# Designing a minibinder against an ImmA/IrrE family metallo-endopeptidase

The target was an ImmA/IrrE family metallo-endopeptidase from Microbacteriaceae, possibly a single domain of the full protein. The binding site combined the strand and loops near its N-terminus with a neighbouring helical surface of aliphatic, aromatic and basic side chains.

Target sequence: MWLPDHNLIVIRSGMRAIHDRSTLAHELAHAHLGHRDDRPKHEVMADRTAAEWMIDYDECIHVMRWCPDAHRLATELGVSTRLLRTFLNVHRLAS

Starting binder, 63 residues: MKFVLATLYLDGEIEIDIFNSINSLIKSLRELPLEEIKDVNAAIVAGDMSDEEIREFFTKEFQ

Co-folded model of the target and the binder:
Amino acid sequence: MWLPDHNLIVIRSGMRAIHDRSTLAHELAHAHLGHRDDRPKHEVMADRTAAEWMIDYDECIHVMRWCPDAHRLATELGVSTRLLRTFLNVHRLAS
Amino acid sequence: MKFVLATLYLDGEIEIDIFNSINSLIKSLRELPLEEIKDVNAAIVAGDMSDEEIREFFTKEFQ
Repeated sequence: MWLPDHNLIVIRSGMRAIHDRSTLAHELAHAHLGHRDDRPKHEVMADRTAAEWMIDYDECIHVMRWCPDAHRLATELGVSTRLLRTFLNVHRLAS
Repeated sequence: MKFVLATLYLDGEIEIDIFNSINSLIKSLRELPLEEIKDVNAAIVAGDMSDEEIREFFTKEFQ
């Protein structure tokens, strides 16, 4: 939410805590990249930025050895399934 | 430019953290003890809000 009087972008969550973190990271990525409109290219860029911020590659590989189910893996890594899928695709781990 | 992470804990405690970089905010966000948190807000402040004004704003937002 943009608050022009204070030059302030406020990002609020009303979701469960695990998804709140991923949602905040995604919206922070938009702000970081300077996105001011809602374009599909911007959503892809924000997803990729947030995924790289929130997921450690080595930790992901380690957990994948014991937890191959994507939903459970996302829970173990503390991120949304959306960010996890983005991360796996970027690093070609889900081919 | 200031980056704000505002956290409401399950026990009602409110924590307002103000950072000078996006990377510091993200690091703190990654480390939040999610099982203890009721709600979380973030903000980017480009204007001239003081730290005190920021803390009052986000404290009020949880109440």

All structures and binding effects described here were computed, so however plausible, they remain unmeasured predictions.

In the starting model, the binder's first helix lay against target R21, L24, L28, W53 and M54, while its third strand paired with the target backbone at I9 and I11. Each round changed the baseline, meaning the best design so far, and was compared with it. Residues belong to the binder unless marked as the target's.

## Round 1: N41K, A42G and A46P

With N41K and A42G in the third strand and A46P in the following loop, the design scored above the starting binder. Residue 41 moved from target R12 to target V10. Residue 42 lost its backbone hydrogen bond with target I11 and now only grazed target I9, V10, L24 and L28. Proline, which has no amide hydrogen to donate, gave up the backbone bond between residue 46 and target N7, and the bond from I44 to target I9 also disappeared.

These losses did not explain the gain, and no single substitution could be credited. All three were carried into the baseline.

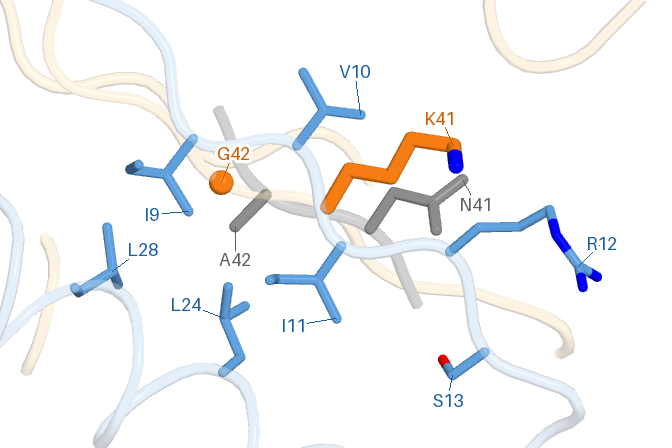
A42G and N41K near target I9, V10, I11, R12, S13, L24 and L28, with old side chains in gray, new ones in orange and target residues in blue. Throughout, dashed lines are the polar contacts of just the one model drawn; a bond that most other predictions lack is treated as absent in the text.

## Round 2: I22V, K38F and G42S

Combining I22V in the first helix with K38F and G42S in the third strand was predicted to weaken binding. V22 kept its predecessor's contacts with target H32 and W53. F38 rested on target R16, where lysine had only brushed target M15, and S42 packed against target L24 and L28. I44 recovered its backbone bond, but L34 lost target A17 and D39 lost a hydrogen bond to target S13. The cost could not be assigned to one substitution, and the baseline stayed.

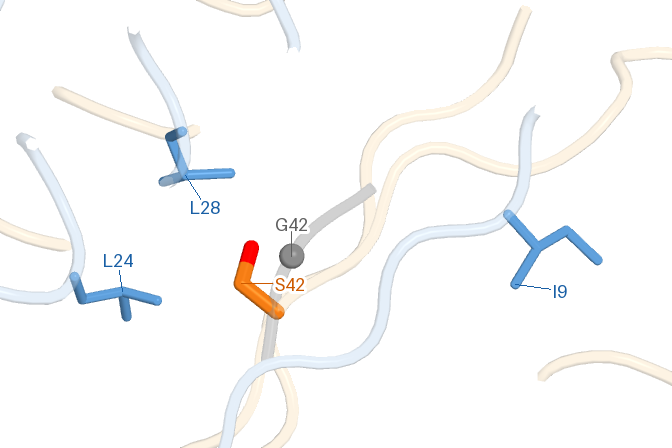
G42S beside target I9, L24 and L28.

## Round 3: F57W

F57W, in the second helix, scored about level with the baseline. Phenylalanine had packed against target L8, whereas the larger tryptophan found no steady partner. Elsewhere, L29 gained a backbone hydrogen bond to target R21, while D39 came near the like charge of target D20. These changes may have offset one another. The substitution was not kept.

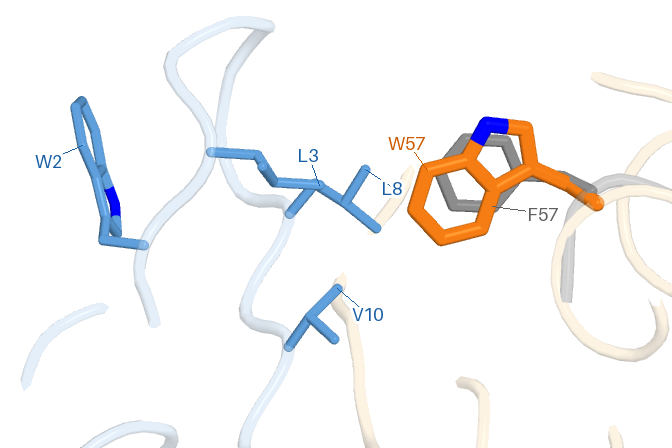
F57W with target W2, L3, L8 and V10.

## Round 4: L29R

The modelled interface deteriorated with L29R in the first helix. Leucine had sat among target R21, L24, A25 and M54. Arginine kept target L24 but reached toward target R16, hydrogen bonding to the backbone of target M15, R16 and I18. The binder shifted, and although it found some new contacts, I22, L25 and I26 lost their packing on target H32, L28 and W53, respectively. The polar bonds apparently could not replace a well-seated hydrophobic side chain, and L29 was retained.

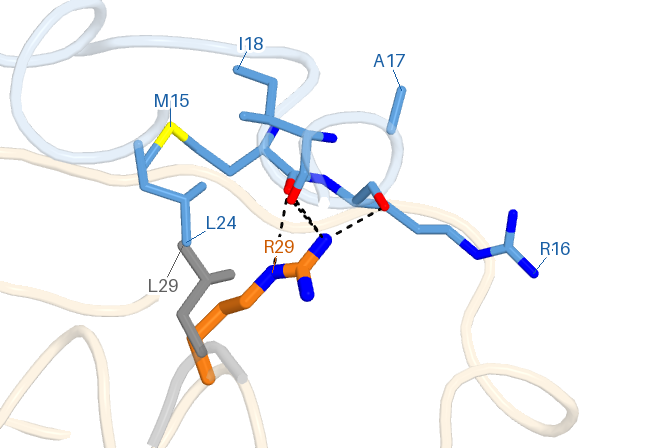
L29R with target M15, R16, A17, I18 and L24, the old binder laid onto the new pose.

## Round 5: L5V, V45M and F57W

A variant carrying L5V in the first strand, V45M in the third and F57W in the second helix scored far below the baseline. V5 lost leucine's faint contact with target L24. M45 only skimmed target L3 and L8, where valine had packed against the latter, and W57 moved from target L8 to target M1. I44 gained target L28, but I22 lost target H32. Because F57W alone had been neutral, the other two substitutions or the combination were the likelier cause. None was kept.

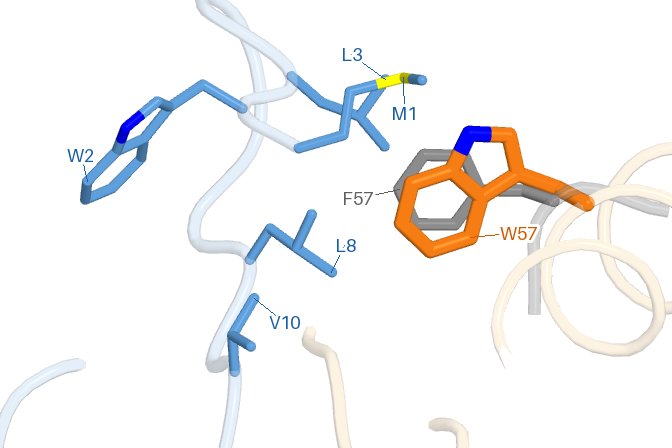
F57W with target M1, W2, L3, L8 and V10.

## Round 6: L29N

The L29N variant was predicted to bind more weakly. Asparagine touched target R21 and hydrogen bonded to its backbone, but abandoned target L24, A25 and M54. The neighbouring R30 lost its hydrogen bonds to target R21 and W53, and I22 lost target H32. A short polar side chain seemed unable to fill this largely nonpolar space, so leucine stayed.

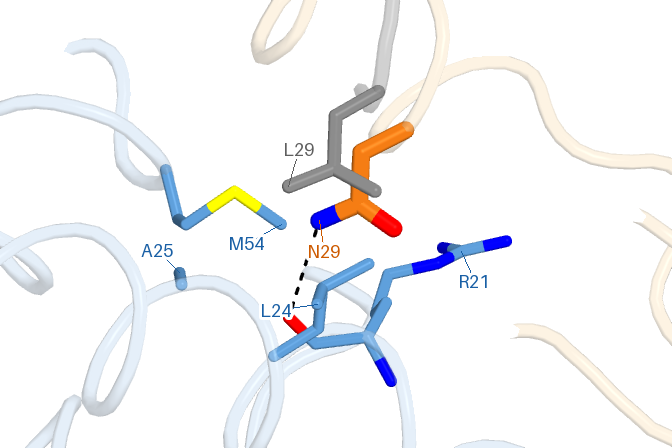
L29N among target R21, L24, A25 and M54.

## Round 7: L5F

L5F scored below the baseline. The ring packed against target L24, which leucine had barely reached, and L29 gained a backbone bond to target R21, while D39 lost its bond to target S13. The contacts gave no clear reason for the decline, and the substitution was dropped.

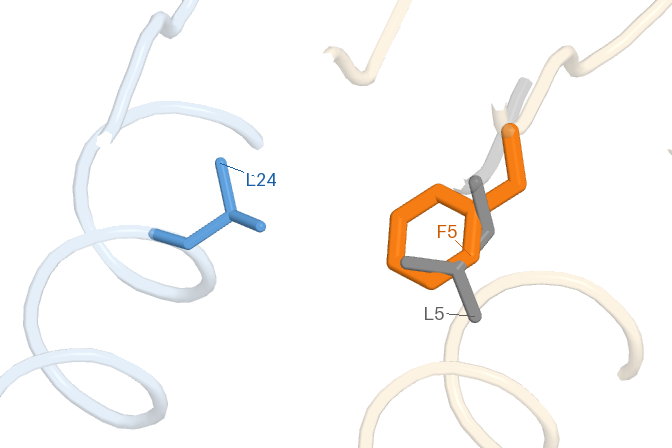
L5F next to target L24.

## Round 8: I22V

On its own, I22V was predicted to weaken binding. Valine still met target H32 and W53, but the pose shifted, with V40 gaining target I11 and D39 losing target S13. Isoleucine's extra carbon may have helped seat the helix against the two aromatic rings. This substitution could therefore have contributed to the result of round 2. The baseline kept I22.

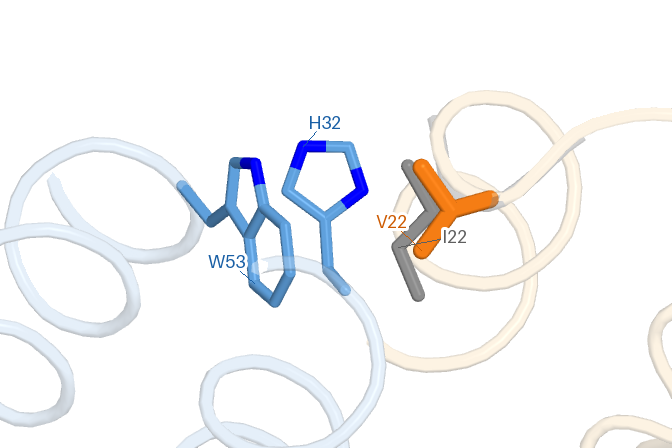
I22V against target H32 and W53.

## Round 9: L5Q

With L5Q, the modelled interface deteriorated. Glutamine made no steady contact in place of leucine's light touch on target L24, and the bond from D39 to target S13 was lost again. Since both an aromatic and a polar replacement had fared worse, leucine perhaps mattered through its fit within the binder's own fold. It was left in place.

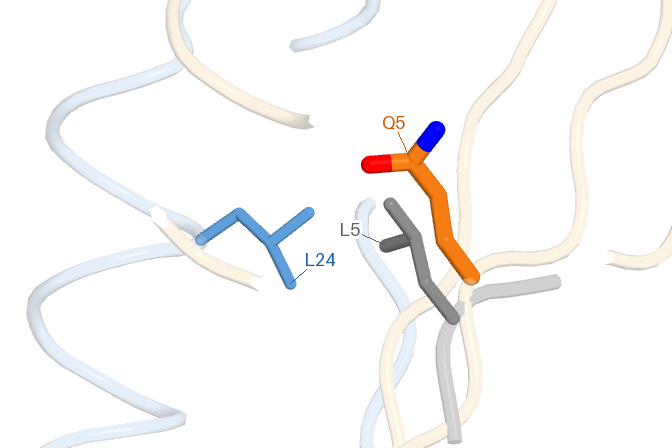
L5Q near target L24.

## Round 10: V40A

V40A, in the third strand, was predicted to strengthen binding. Valine had packed against target L24, while alanine had no steady target contact. D39 also lost its bond to target S13, so that loss alone was an unlikely explanation for earlier declines. No new contact accounted for the gain, though a smaller side chain may have let the strand settle more easily. This variant became the baseline.

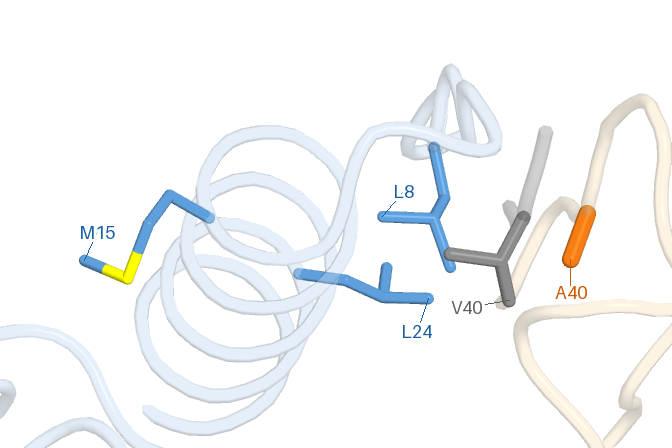
V40A with target L8, M15 and L24.

## Round 11: L32Y, A40S and G42A

Together, L32Y in the loop after the first helix and A40S and G42A in the third strand were predicted to weaken binding sharply. Y32, like leucine, only grazed target R21. S40 added a hydrogen bond to target S13, and A42 restored the starting design's backbone bond with target I11 and packing on target L28.

However, K41 now lay close to the like charge of target R12, R30 lost its bond to the backbone of target W53, and I44 lost target H32. Restoring the strand pairing may have come at the expense of the fit elsewhere, though the three effects could not be separated. The baseline was unchanged.

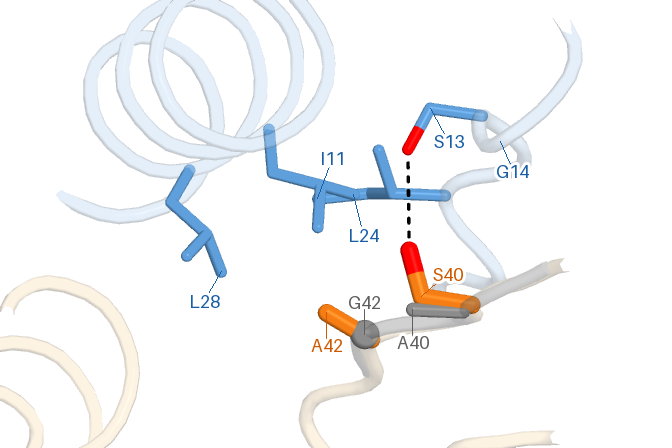
G42A and A40S with target I11, S13, G14, L24 and L28, the old binder laid onto the new pose.

## Round 12: A40Q

The A40Q variant was predicted to bind more weakly. Glutamine reached target L24, which alanine had left alone, and the pose shifted. Both valine and glutamine had now touched that leucine and fared worse than alanine, suggesting that bulk was unwelcome here. A40 stayed.

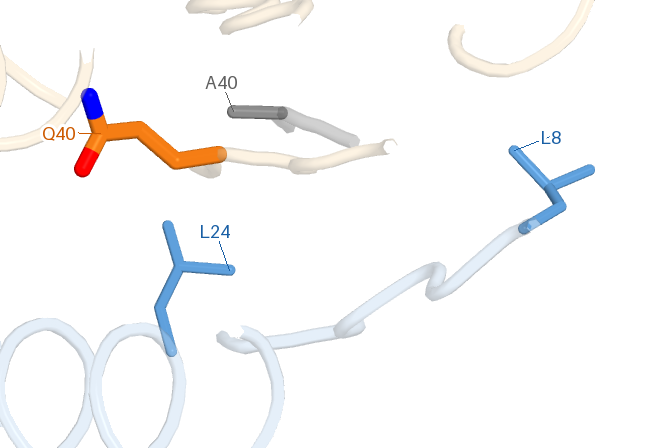
A40Q beside target L8 and L24.

## Round 13: L29F

L29F scored far below the baseline. Leucine had nestled against target R21, L24 and A25, but with phenylalanine the binder could not be placed with confidence, so its new contacts were unknown. Hydrophobicity alone seemed insufficient, perhaps because a rigid ring did not fit the space. The variant was set aside.

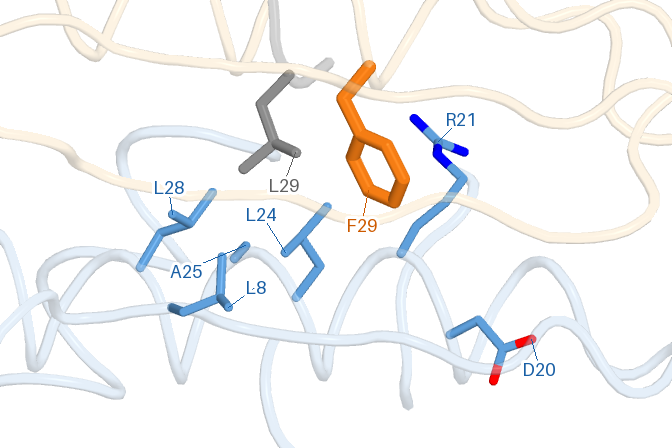
L29F with target L8, D20, R21, L24, A25 and L28.

## Round 14: F58L

F58L, in the second helix, was predicted to weaken binding. Neither side chain made steady contact with the target, so the interface offered no explanation. The ring may have supported the binder's own packing, and F58 was retained.

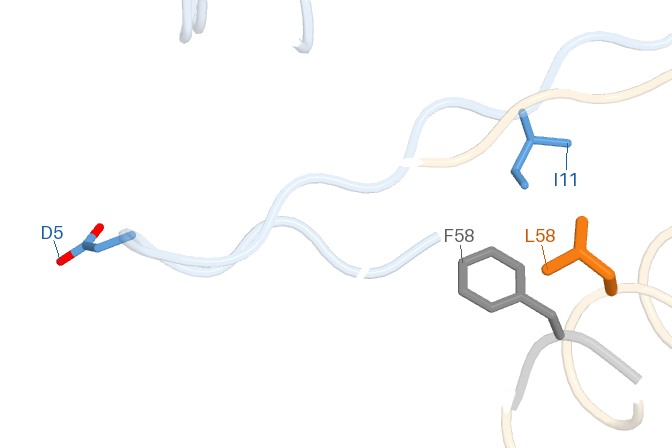
F58L with target D5 and I11.

## Round 15: D39N

The modelled interface improved with D39N in the third strand. Aspartate had no steady partner in this baseline, whereas asparagine lightly touched target L8, I9 and I11. The pose shifted, bringing I37 onto target I11 and P46 onto target W2. Removing a negative charge while keeping a similar size may have made it easier for the strand to approach these nonpolar residues. D39N was carried into the baseline.

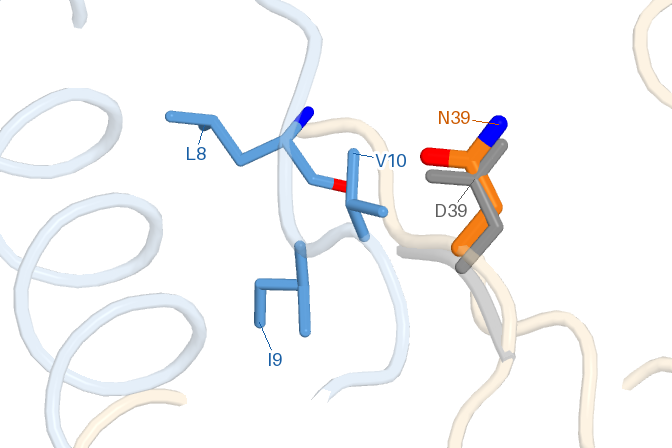
D39N near target L8, I9 and V10.

## Round 16: I16V

I16V, in the second strand, left predicted binding essentially unchanged. Neither residue had a steady target contact. The contacts of I37 with target I11 and P46 with target W2 disappeared without evident cost, suggesting that they were not the whole reason for the preceding gain. The baseline kept I16.

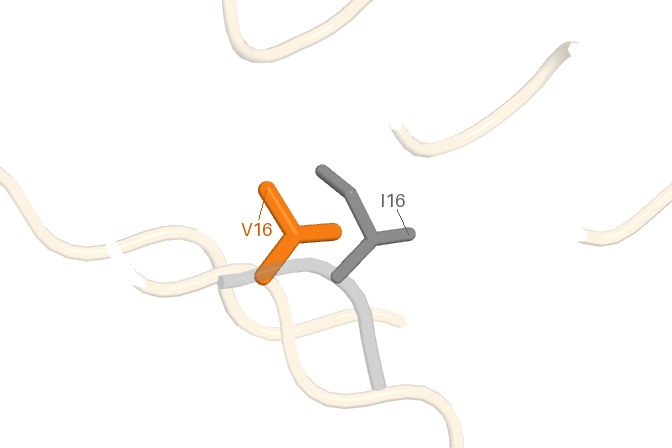
I16V, with no target residue close enough to be drawn.

## Round 17: N23D

With N23D in the first helix, the design scored below the baseline. Both side chains only brushed target W53, and the same I37 and P46 contacts were lost. As that loss had been tolerated in round 16, a negative charge beside the hydrophobic patch was a possible cause, though the contacts did not establish it. N23 stayed.

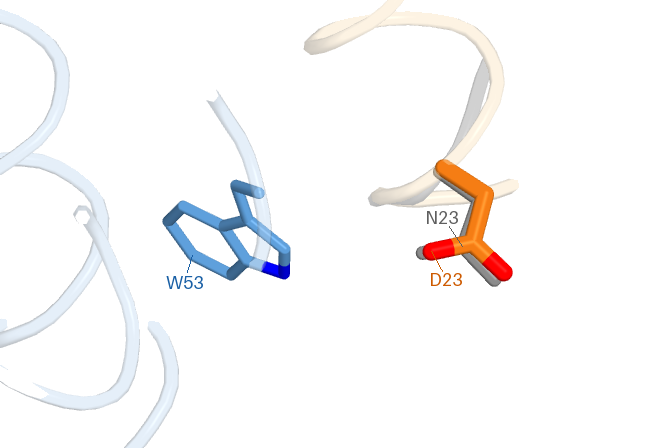
N23D beside target W53.

## Round 18: L29Q

The L29Q variant was predicted to bind much more weakly. Leucine's packing against target R21, L24 and A25 gave way to a model with no reliable binding position. Along with arginine, asparagine and phenylalanine, this result suggested that the site needed both leucine's shape and its nonpolar character. The substitution was discarded.

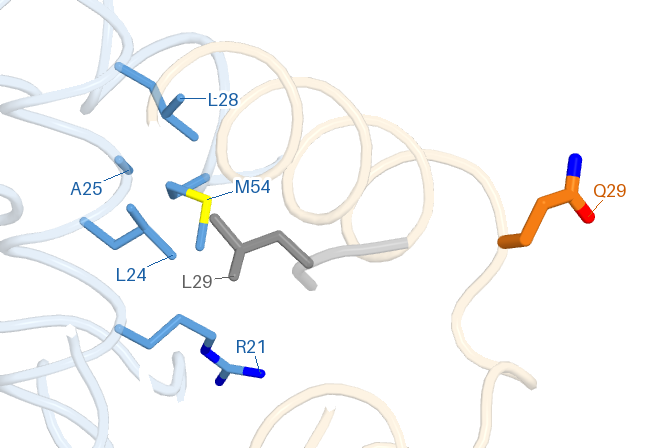
L29Q with target R21, L24, A25, L28 and M54, the variant laid onto the earlier design's pose.

## Round 19: E31W

The modelled interface deteriorated greatly with E31W at the end of the first helix. Tryptophan, like glutamate, scarcely touched target R21, but the binder shifted. L29 gained packing on target M54 and a backbone bond to target R21, R30 moved its hydrogen bond from the backbone of target W53 to that of target M54, and P46 lost target W2. These exchanges did not explain the size of the drop, although losing an acidic residue near target R21 may have contributed. E31 was retained.

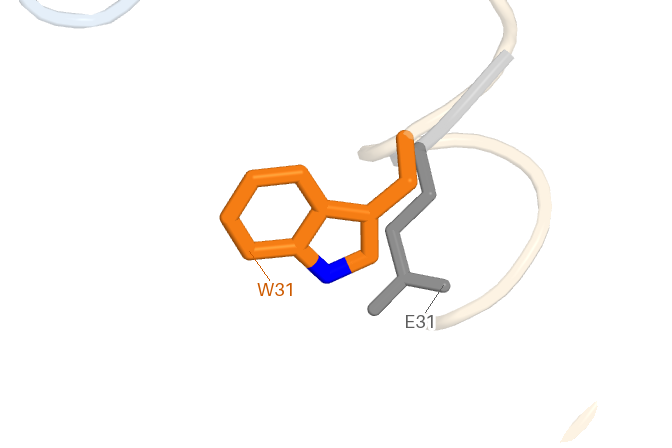
E31W, with the old binder laid onto the new pose and no target residue close enough to be drawn.

## The final design

The best design came from round 15 and carried D39N, V40A, N41K, A42G and A46P. It scored far above the starting binder, and its interface was predicted with confidence.

Final sequence: MKFVLATLYLDGEIEIDIFNSINSLIKSLRELPLEEIKNAKGAIVPGDMSDEEIREFFTKEFQ

The first helix still occupied its original patch, but the third strand had changed partners. G42 paired with the backbone of target H6, whereas the original A42 had paired with target I11.

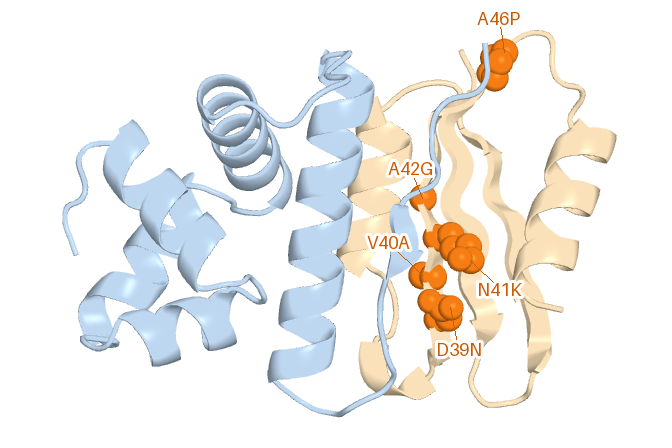
The final complex, with the target in pale blue, the binder in pale orange and the side chains that differ from the start as orange spheres.

## What this target wants from a binder

The predictions favor a helix with closely fitted aliphatic side chains. The clearest requirement is leucine at 29, against target R21, L24 and A25, where charged, polar and aromatic replacements all fared worse. Isoleucine is preferred to valine at 22, against target H32 and W53. L25 on target L28, I26 on target W53 and the hydrogen bonds of R30 to target R21 and W53 complete this face, although those positions were not varied.

Along the third strand, the predictions favor neutral asparagine at 39 and small alanine at 40. K41, G42 and P46 are supported only as a group. In the final model, hydrophobic residues surround this segment: L10, L34, I37 and A40 cover target I9 or I11, I44 meets target A31 and H32, and V45, P46, M49 and F57 gather around target W2.

The predictions argue against bulk at 40, aspartate at 23 or 39, and tryptophan at 31. They also favor keeping L5 and F58, despite their having little or no contact with the target. An added hydrogen bond or contact is not in itself a reason to expect tighter binding, especially if it comes at the cost of the helix's packing.